# Mutations in a minibinder against chloramphenicol phosphotransferase

The target is bacterial chloramphenicol phosphotransferase.

Target sequence: MNPIAIVLHGPTSAGKSSLARALQDSADIPMFHISLDAFVEMSRRRDMRSAEELDEALRLHHLNLQSTLSRVAASHFDIVLDLVLRDTSALDACIAALSPRRAIVVGVSCPLAVLEQRERARPDRGEGMARSQFGHPAYSRPYAMRIDTSTCSPEEGARRIRAHIDEQRA

Starting binder sequence: MVEEIREEREDQRWKLPLYFMLYTAPDSDWESPGFAERVMQDPEFQRAFRSFERKFERRIEEAEERERQ

Modelled complex:
Amino acid sequence: MNPIAIVLHGPTSAGKSSLARALQDSADIPMFHISLDAFVEMSRRRDMRSAEELDEALRLHHLNLQSTLSRVAASHFDIVLDLVLRDTSALDACIAALSPRRAIVVGVSCPLAVLEQRERARPDRGEGMARSQFGHPAYSRPYAMRIDTSTCSPEEGARRIRAHIDEQRA
Amino acid sequence: MVEEIREEREDQRWKLPLYFMLYTAPDSDWESPGFAERVMQDPEFQRAFRSFERKFERRIEEAEERERQ
Repeated sequence: MNPIAIVLHGPTSAGKSSLARALQDSADIPMFHISLDAFVEMSRRRDMRSAEELDEALRLHHLNLQSTLSRVAASHFDIVLDLVLRDTSALDACIAALSPRRAIVVGVSCPLAVLEQRERARPDRGEGMARSQFGHPAYSRPYAMRIDTSTCSPEEGARRIRAHIDEQRA
Repeated sequence: MVEEIREEREDQRWKLPLYFMLYTAPDSDWESPGFAERVMQDPEFQRAFRSFERKFERRIEEAEERERQ
């Protein structure tokens, strides 16, 4: 059985992390949930003192994410990668880091009103971030499939993704 | 308690520039000098940051009102 690599791509608050957990819960072997948010937590600093510190931290988070993807992709474990990234080149770099696995890239979205409602409930988000991302051309890429998290549960979304992968491997 | 809410604000606000930089930037900007400075000047970022601050201001005001009652 060839290990699975899934990329969940979509705006903040679209439900990507809940979908990733559902994929992990239904996986036949361990699945690593890798998100850029997890790397951001590594550089916690109570008072953001300078633009230079932010630039350096961001560079390291990108590089460490790519290195982590490459290392886990060399294992026998499954991967679900959880990304917001508006920049298609940065997304493509993450997909390339999964080589030789061919990632299944899934567009994850919901209506703007739902995104904004979820964003308001989160303590670590300012309002307007979802609106700044919504409709951005980066989210119009030709995904393998799309999941609207306002119309299905994380478990149903996970089942649909797995069915798609099974069809591709048939 | 008001102090707990203030601590939560400090624990969370350090991440906003990094999230905005990650979520909005073109490919080459995260490698370029001065990217964070450009983000901090971006009106979209400034609106998101002010919104974050107002969420905590409202929660603090509500907590202060409860403590008076």

All structures and effects on binding here are computed estimates, presumably reasonable but not measured.

## Mutant 1: F35M

How does F35M affect complex formation with the target?

Prediction: Complex formation is expected to be disfavoured. Phe35, at the start of the binder's second helix, rests against target Leu58 and hydrogen bonds through its backbone to target Asp55. The methionine mutant cannot be placed reliably on the target, so contacts do not explain the loss. The starting binder remains the parent sequence, the best design so far, on which the next mutation is made.

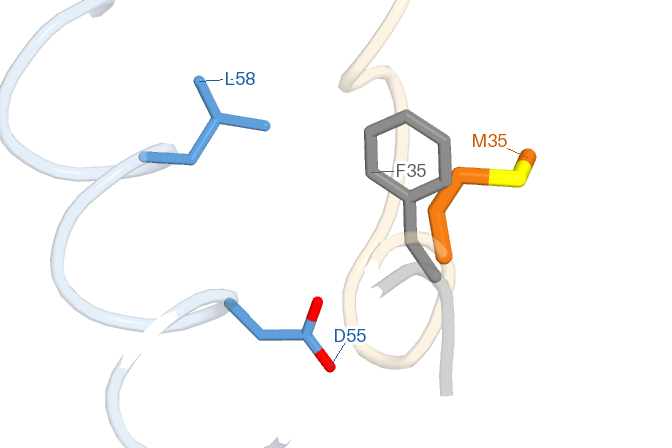
F35M laid onto the parent's pose, with the old side chain gray, the new one orange, and target Asp55 and Leu58 blue. Only one of the repeated predictions is pictured each time, with dashes for its possible hydrogen bonds; the text follows the consensus of the predictions, so the two can differ.

## Mutant 2: A48I

What is the verdict on A48I?

Prediction: Strongly beneficial. Ala48, in the binder's third helix, only grazes target Gly126, Glu127 and Met129, whereas isoleucine packs against target Gly128 and Met129. The larger hydrophobic side chain probably fills space that a methyl group leaves empty. A48I is carried forward.

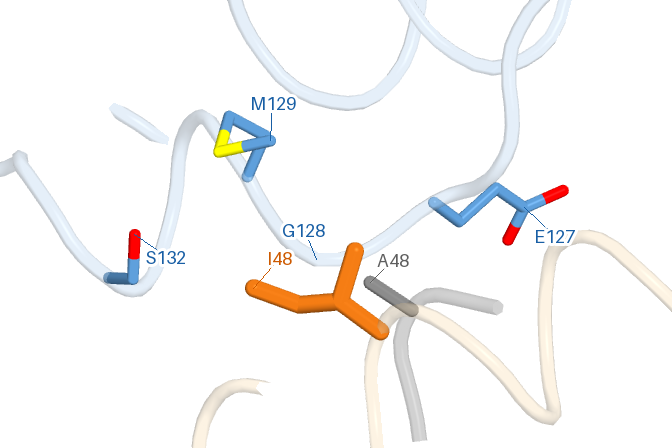
A48I with target Glu127, Gly128, Met129 and Ser132.

## Mutant 3: W14D

Would the W14D mutant be a stronger or a weaker candidate for binding?

Prediction: Weaker, as modelled. Trp14, in the binder's first helix, lies against target Met48, Arg49 and Leu54. Aspartate instead engages target Arg46, forming a salt bridge and a hydrogen bond to its backbone, while binder Glu10 and Asp11 lose contacts. The new charge pair apparently cannot replace the broad aromatic surface. Trp14 stays.

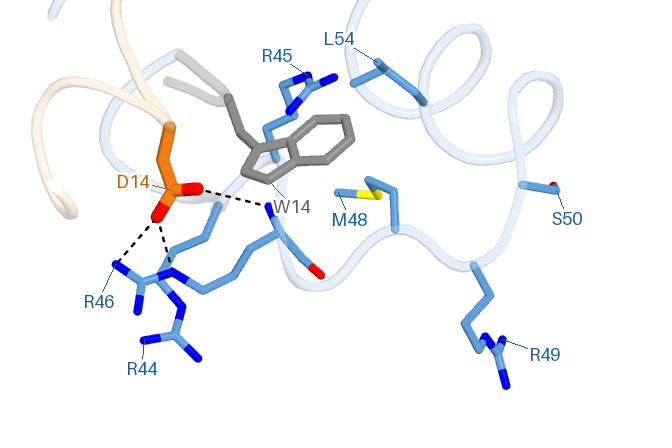
W14D with target residues including Arg46, Met48, Arg49 and Leu54.

## Mutant 4: D27P

What does D27P do to complex formation?

Prediction: Complex formation is predicted to be favoured. Asp27, in the loop after the binder's first helix, touches target Ser89, and proline reaches target Ala90 as well. Nearby, binder Ala25 gains contact with target Leu58, and binder Trp30 hydrogen bonds to target His62. Proline may steady the loop, and it removes a negative charge that lies near target Asp87 in the starting complex. D27P joins the parent sequence.

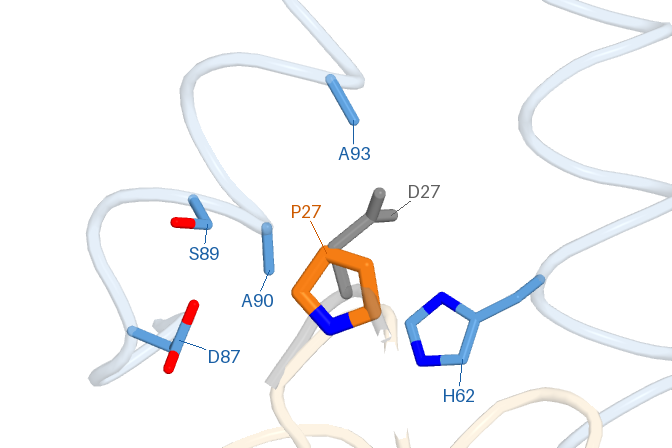
D27P with target His62, Asp87, Ser89, Ala90 and Ala93.

## Mutant 5: D11Q

What is the verdict on D11Q?

Prediction: Detrimental. Asp11, in the binder's first helix, sits against target Arg44 and hydrogen bonds to the backbone of target Arg45. Glutamine makes only a hydrogen bond to Arg44, and binder Lys15 loses contacts with target Val40, Glu41 and Ser43. A short, acidic side chain seems better suited to this arginine-rich loop. Asp11 is retained.

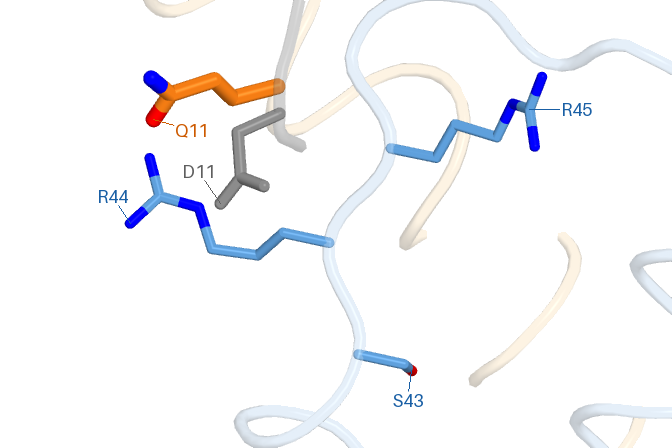
D11Q with target Ser43, Arg44 and Arg45.

## Mutant 6: A25G

Would A25G make a stronger or a weaker candidate?

Prediction: Binding is expected to be much weaker. Ala25, in the binder's loop, touches target Leu58, and with glycine no dependable bound arrangement emerges. Losing the methyl group may both remove that packing and leave the loop too flexible. The parent sequence is unchanged.

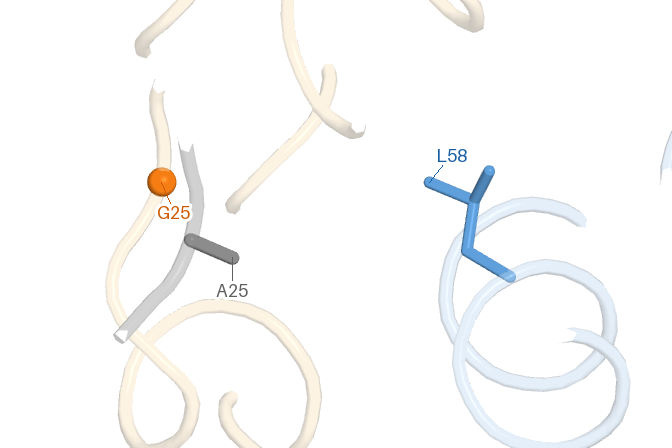
A25G with target Leu58.

## Mutant 7: Y19R

How does Y19R affect complex formation?

Prediction: Complex formation is computed to be favoured. Tyr19, in the binder's first helix, contacts target Asp37 and Val40 and hydrogen bonds to target Glu41. Arginine keeps the Val40 contact and forms salt bridges with both acidic residues. It also lies against target Arg125, but the attraction to the carboxylates presumably outweighs that like charge. Y19R is carried forward.

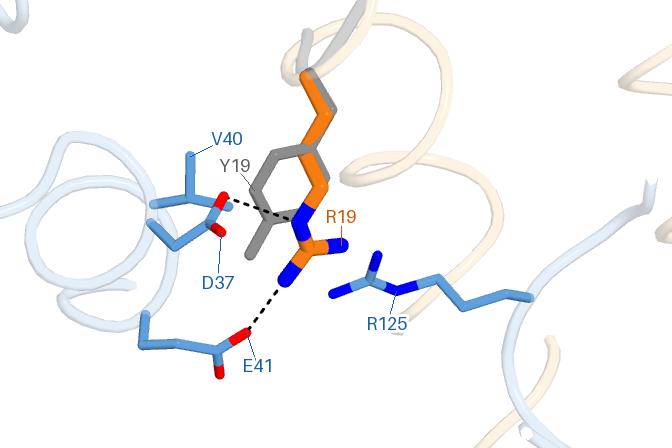
Y19R with target Asp37, Val40, Glu41 and Arg125.

## Mutant 8: F52L

What is the verdict on F52L?

Prediction: Neutral. Phe52, in the binder's third helix, just brushes target Asp124 and Gly126. Leucine settles against target Arg125 and Gly126, and further contacts appear elsewhere, yet these bring no clear advantage. Added contacts alone do not guarantee a better design. The parent sequence keeps Phe52.

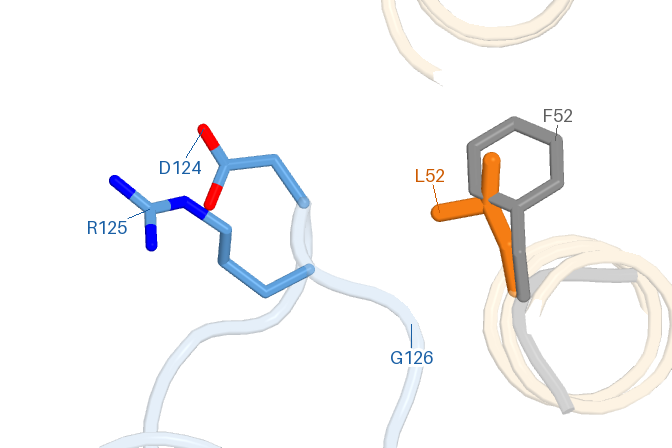
F52L with target Asp124, Arg125 and Gly126.

## Mutant 9: F35P

Is the F35P mutant a stronger or a weaker candidate?

Prediction: Far weaker, as modelled. Binder Phe35 offers a backbone hydrogen bond to target Asp55 and packing against target Leu58, while the proline mutant finds no convincing position on the target. Proline has no amide hydrogen to donate, so it probably breaks the bond to Asp55. The mutation is dropped.

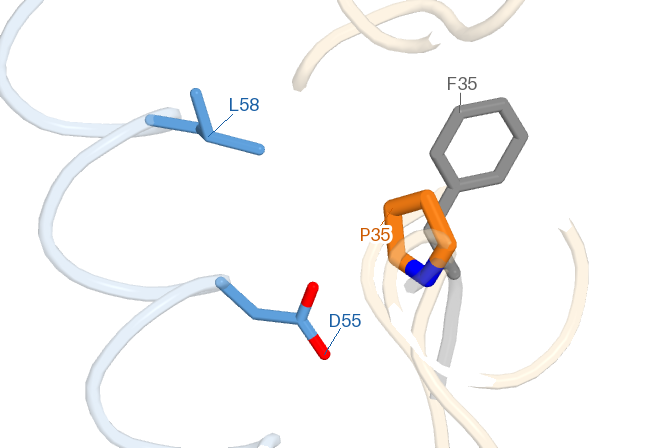
F35P with target Asp55 and Leu58.

## Mutant 10: P33K

What does P33K do to complex formation?

Prediction: Complex formation is expected to be strongly disfavoured. Pro33, in the loop before the binder's second helix, makes only glancing contact with target Asp55, yet with lysine the binder's placement becomes uncertain. So light a contact does not explain the loss. Proline may instead shape the backbone that presents binder residues 34 to 36 to Asp55. Pro33 stays.

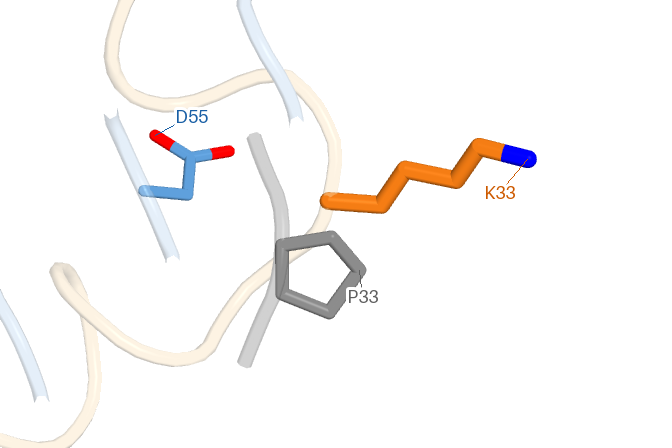
P33K with target Asp55.

## Mutant 11: A25W

What is the verdict on A25W?

Prediction: Strongly detrimental. In the binder's loop, tryptophan gives up alanine's packing against target Leu58 and scarcely reaches target Asp87. Binder Leu22 also loses its contact with target His61 and its backbone hydrogen bond to target His62. Taken with A25G, this suggests a site that needs a side chain but has room for only a small one. Ala25 is retained.

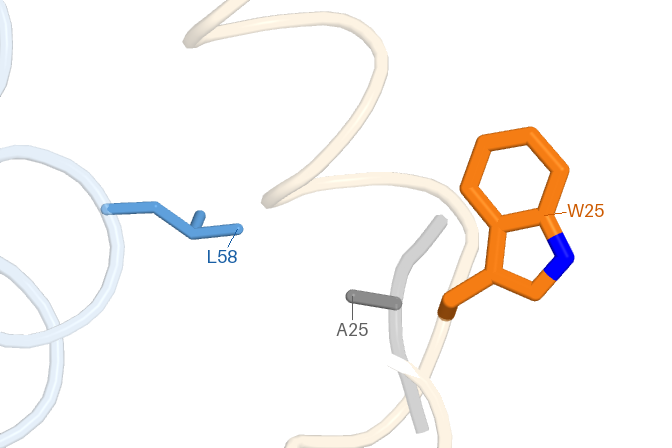
A25W with target Leu58.

## Mutant 12: K55Q

Would K55Q make a stronger or a weaker candidate?

Prediction: Neither; its predicted binding seems equivalent. Lys55, in the binder's third helix, hydrogen bonds to the backbones of target Arg120, Arg122 and Arg125. Glutamine loses these bonds and simply rests against target Gly126. The bonds may contribute little because water can satisfy the same groups. The parent sequence keeps Lys55.

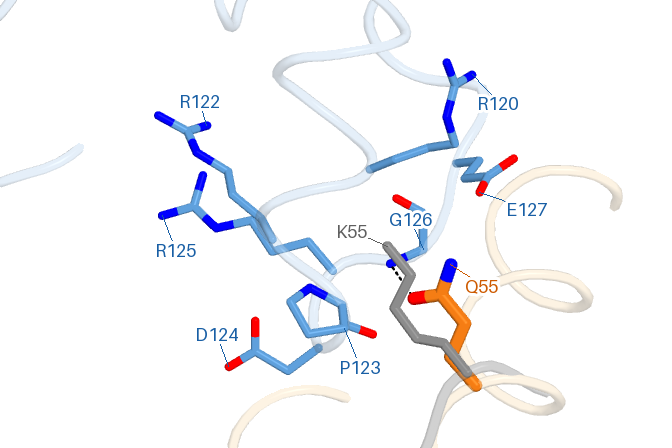
K55Q with target Arg120 and the stretch from Arg122 to Glu127.

## Mutant 13: M1S

How does M1S affect complex formation?

Prediction: Complex formation is expected to be essentially unaffected. Neither methionine nor serine at the binder's N-terminus makes lasting contact with the target, which is probably why the choice matters little. The mutation is not carried forward.

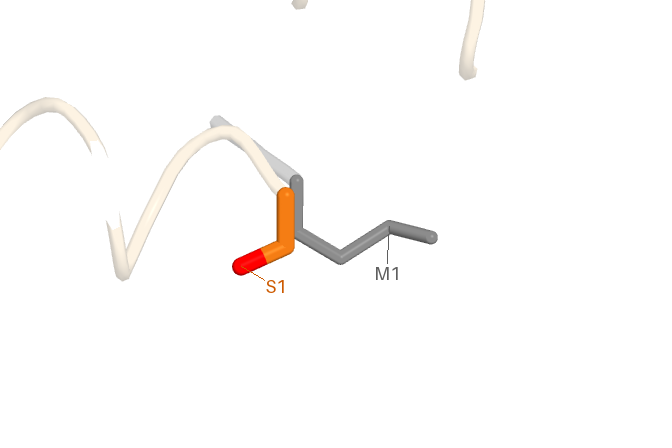
M1S, with no target residue near enough to be drawn.

## Mutant 14: W14H

What is the verdict on W14H?

Prediction: Strongly detrimental. In the current parent sequence, binder Trp14 spans target Arg45, Arg49, Leu54 and Ala57. Histidine touches only target Arg45 and Arg46, hydrogen bonding to the latter's backbone, and binder Asp11 loses its salt bridge with target Arg44. Like aspartate, it seems too small and polar to link the target's loop with the adjoining hydrophobic helix face. Trp14 stays.

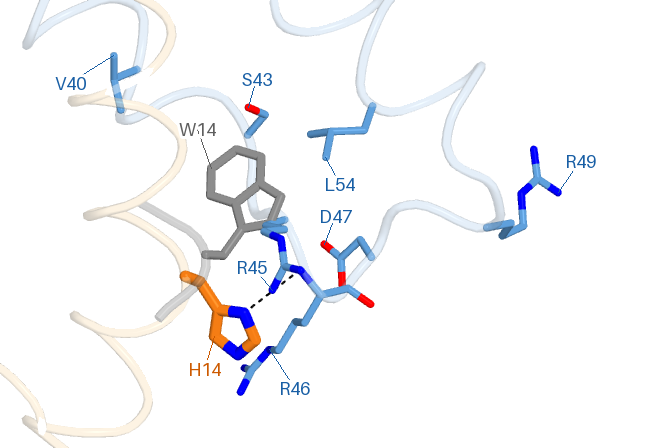
W14H with target residues including Arg45, Arg46, Arg49 and Leu54.

## Mutant 15: P26Y

Is the P26Y mutant a stronger or a weaker candidate?

Prediction: Its computed binding is much weaker. Pro26, in the binder's loop, hardly meets target Asp87, and the tyrosine mutant yields no trustworthy complex. Direct contacts do not account for this; as at binder position 33, proline's restricted backbone may be what counts. The parent sequence is unchanged.

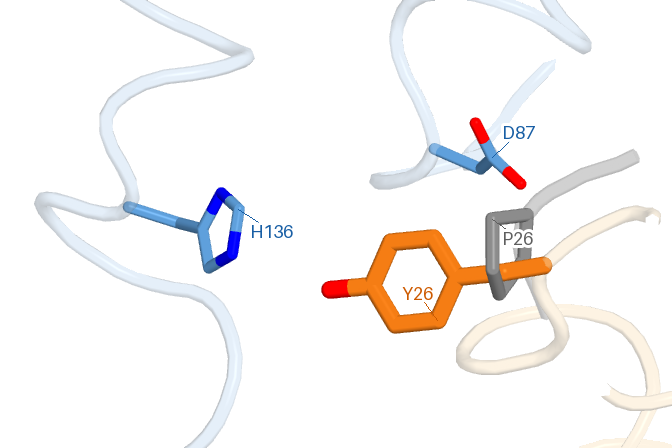
P26Y with target Asp87 and His136.

## Mutant 16: F35Q

What does F35Q do to complex formation?

Prediction: It is predicted to leave complex formation about the same. At the start of the binder's second helix, glutamine preserves both the backbone hydrogen bond to target Asp55 and the packing against target Leu58. An aromatic ring therefore seems dispensable, although why methionine fares worse remains unexplained. Phe35 is retained.

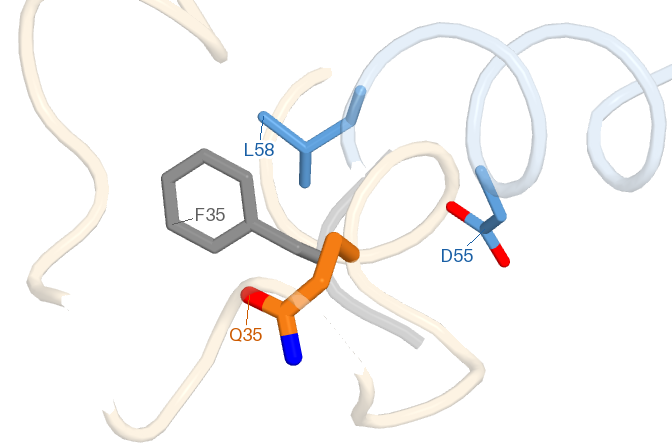
F35Q with target Asp55 and Leu58.

## Mutant 17: M21L

What is the verdict on M21L?

Prediction: Strongly detrimental. Met21, in the binder's first helix, nestles against target Leu54 and Leu58, whereas leucine holds no consistent target contact. Binder Ala25 also loses target Leu58, and binder Trp30 loses target Ala90. Both side chains are hydrophobic, so methionine's longer, unbranched shape probably makes the difference. Met21 stays.

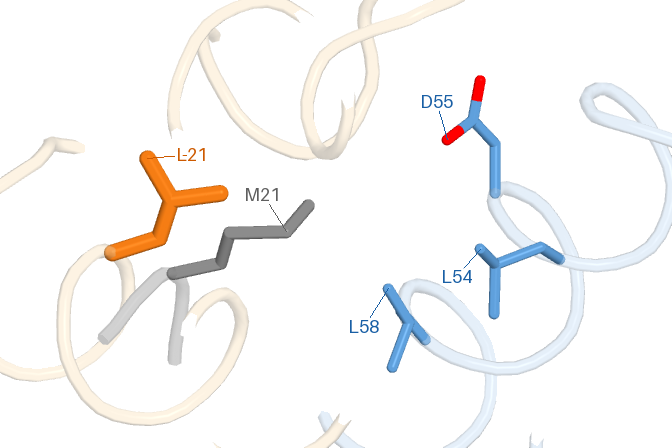
M21L with target Leu54, Asp55 and Leu58.

## The resulting design and what the target wants

The best design combines Y19R, D27P and A48I. It is predicted to be a far better candidate than the starting binder, with a confidently modelled interface.

Final binder sequence: MVEEIREEREDQRWKLPLRFMLYTAPPSDWESPGFAERVMQDPEFQRIFRSFERKFERRIEEAEERERQ

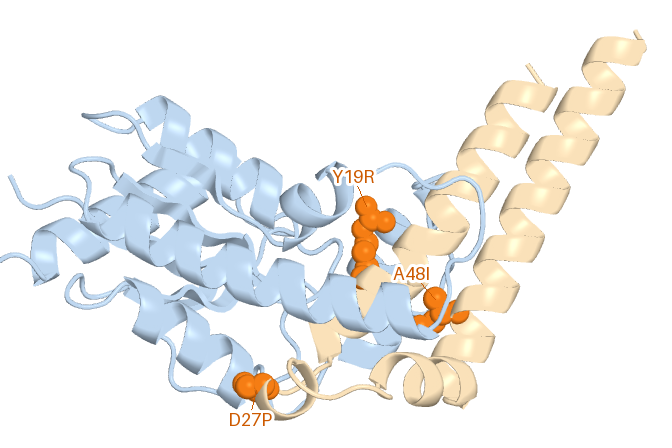
The final complex, with the target pale blue, the binder pale orange, and the Y19R, D27P and A48I side chains as orange spheres.

The predictions favour closely fitted nonpolar side chains along the target helix bearing Leu54 and Leu58: a large aromatic at binder position 14, methionine's reach at 21 and a small alanine at 25. On the binder's third helix, they prefer isoleucine to alanine at 48, against target Gly128 and Met129.

They also favour matched charges, with binder Arg19 facing target Asp37 and Glu41, and binder Asp11 beside target Arg44 and Arg45. Prolines are preferred at binder positions 26, 27 and 33, probably to hold the loop's shape, along with a backbone at 35 that can hydrogen bond to target Asp55.

The changes to avoid in the binder, by these predictions, are smaller polar residues at 14, glutamine at 11, leucine at 21, glycine or tryptophan at 25, tyrosine at 26, lysine at 33, and proline or methionine at 35. M1S, F35Q, F52L and K55Q each appear tolerated but offer no clear gain.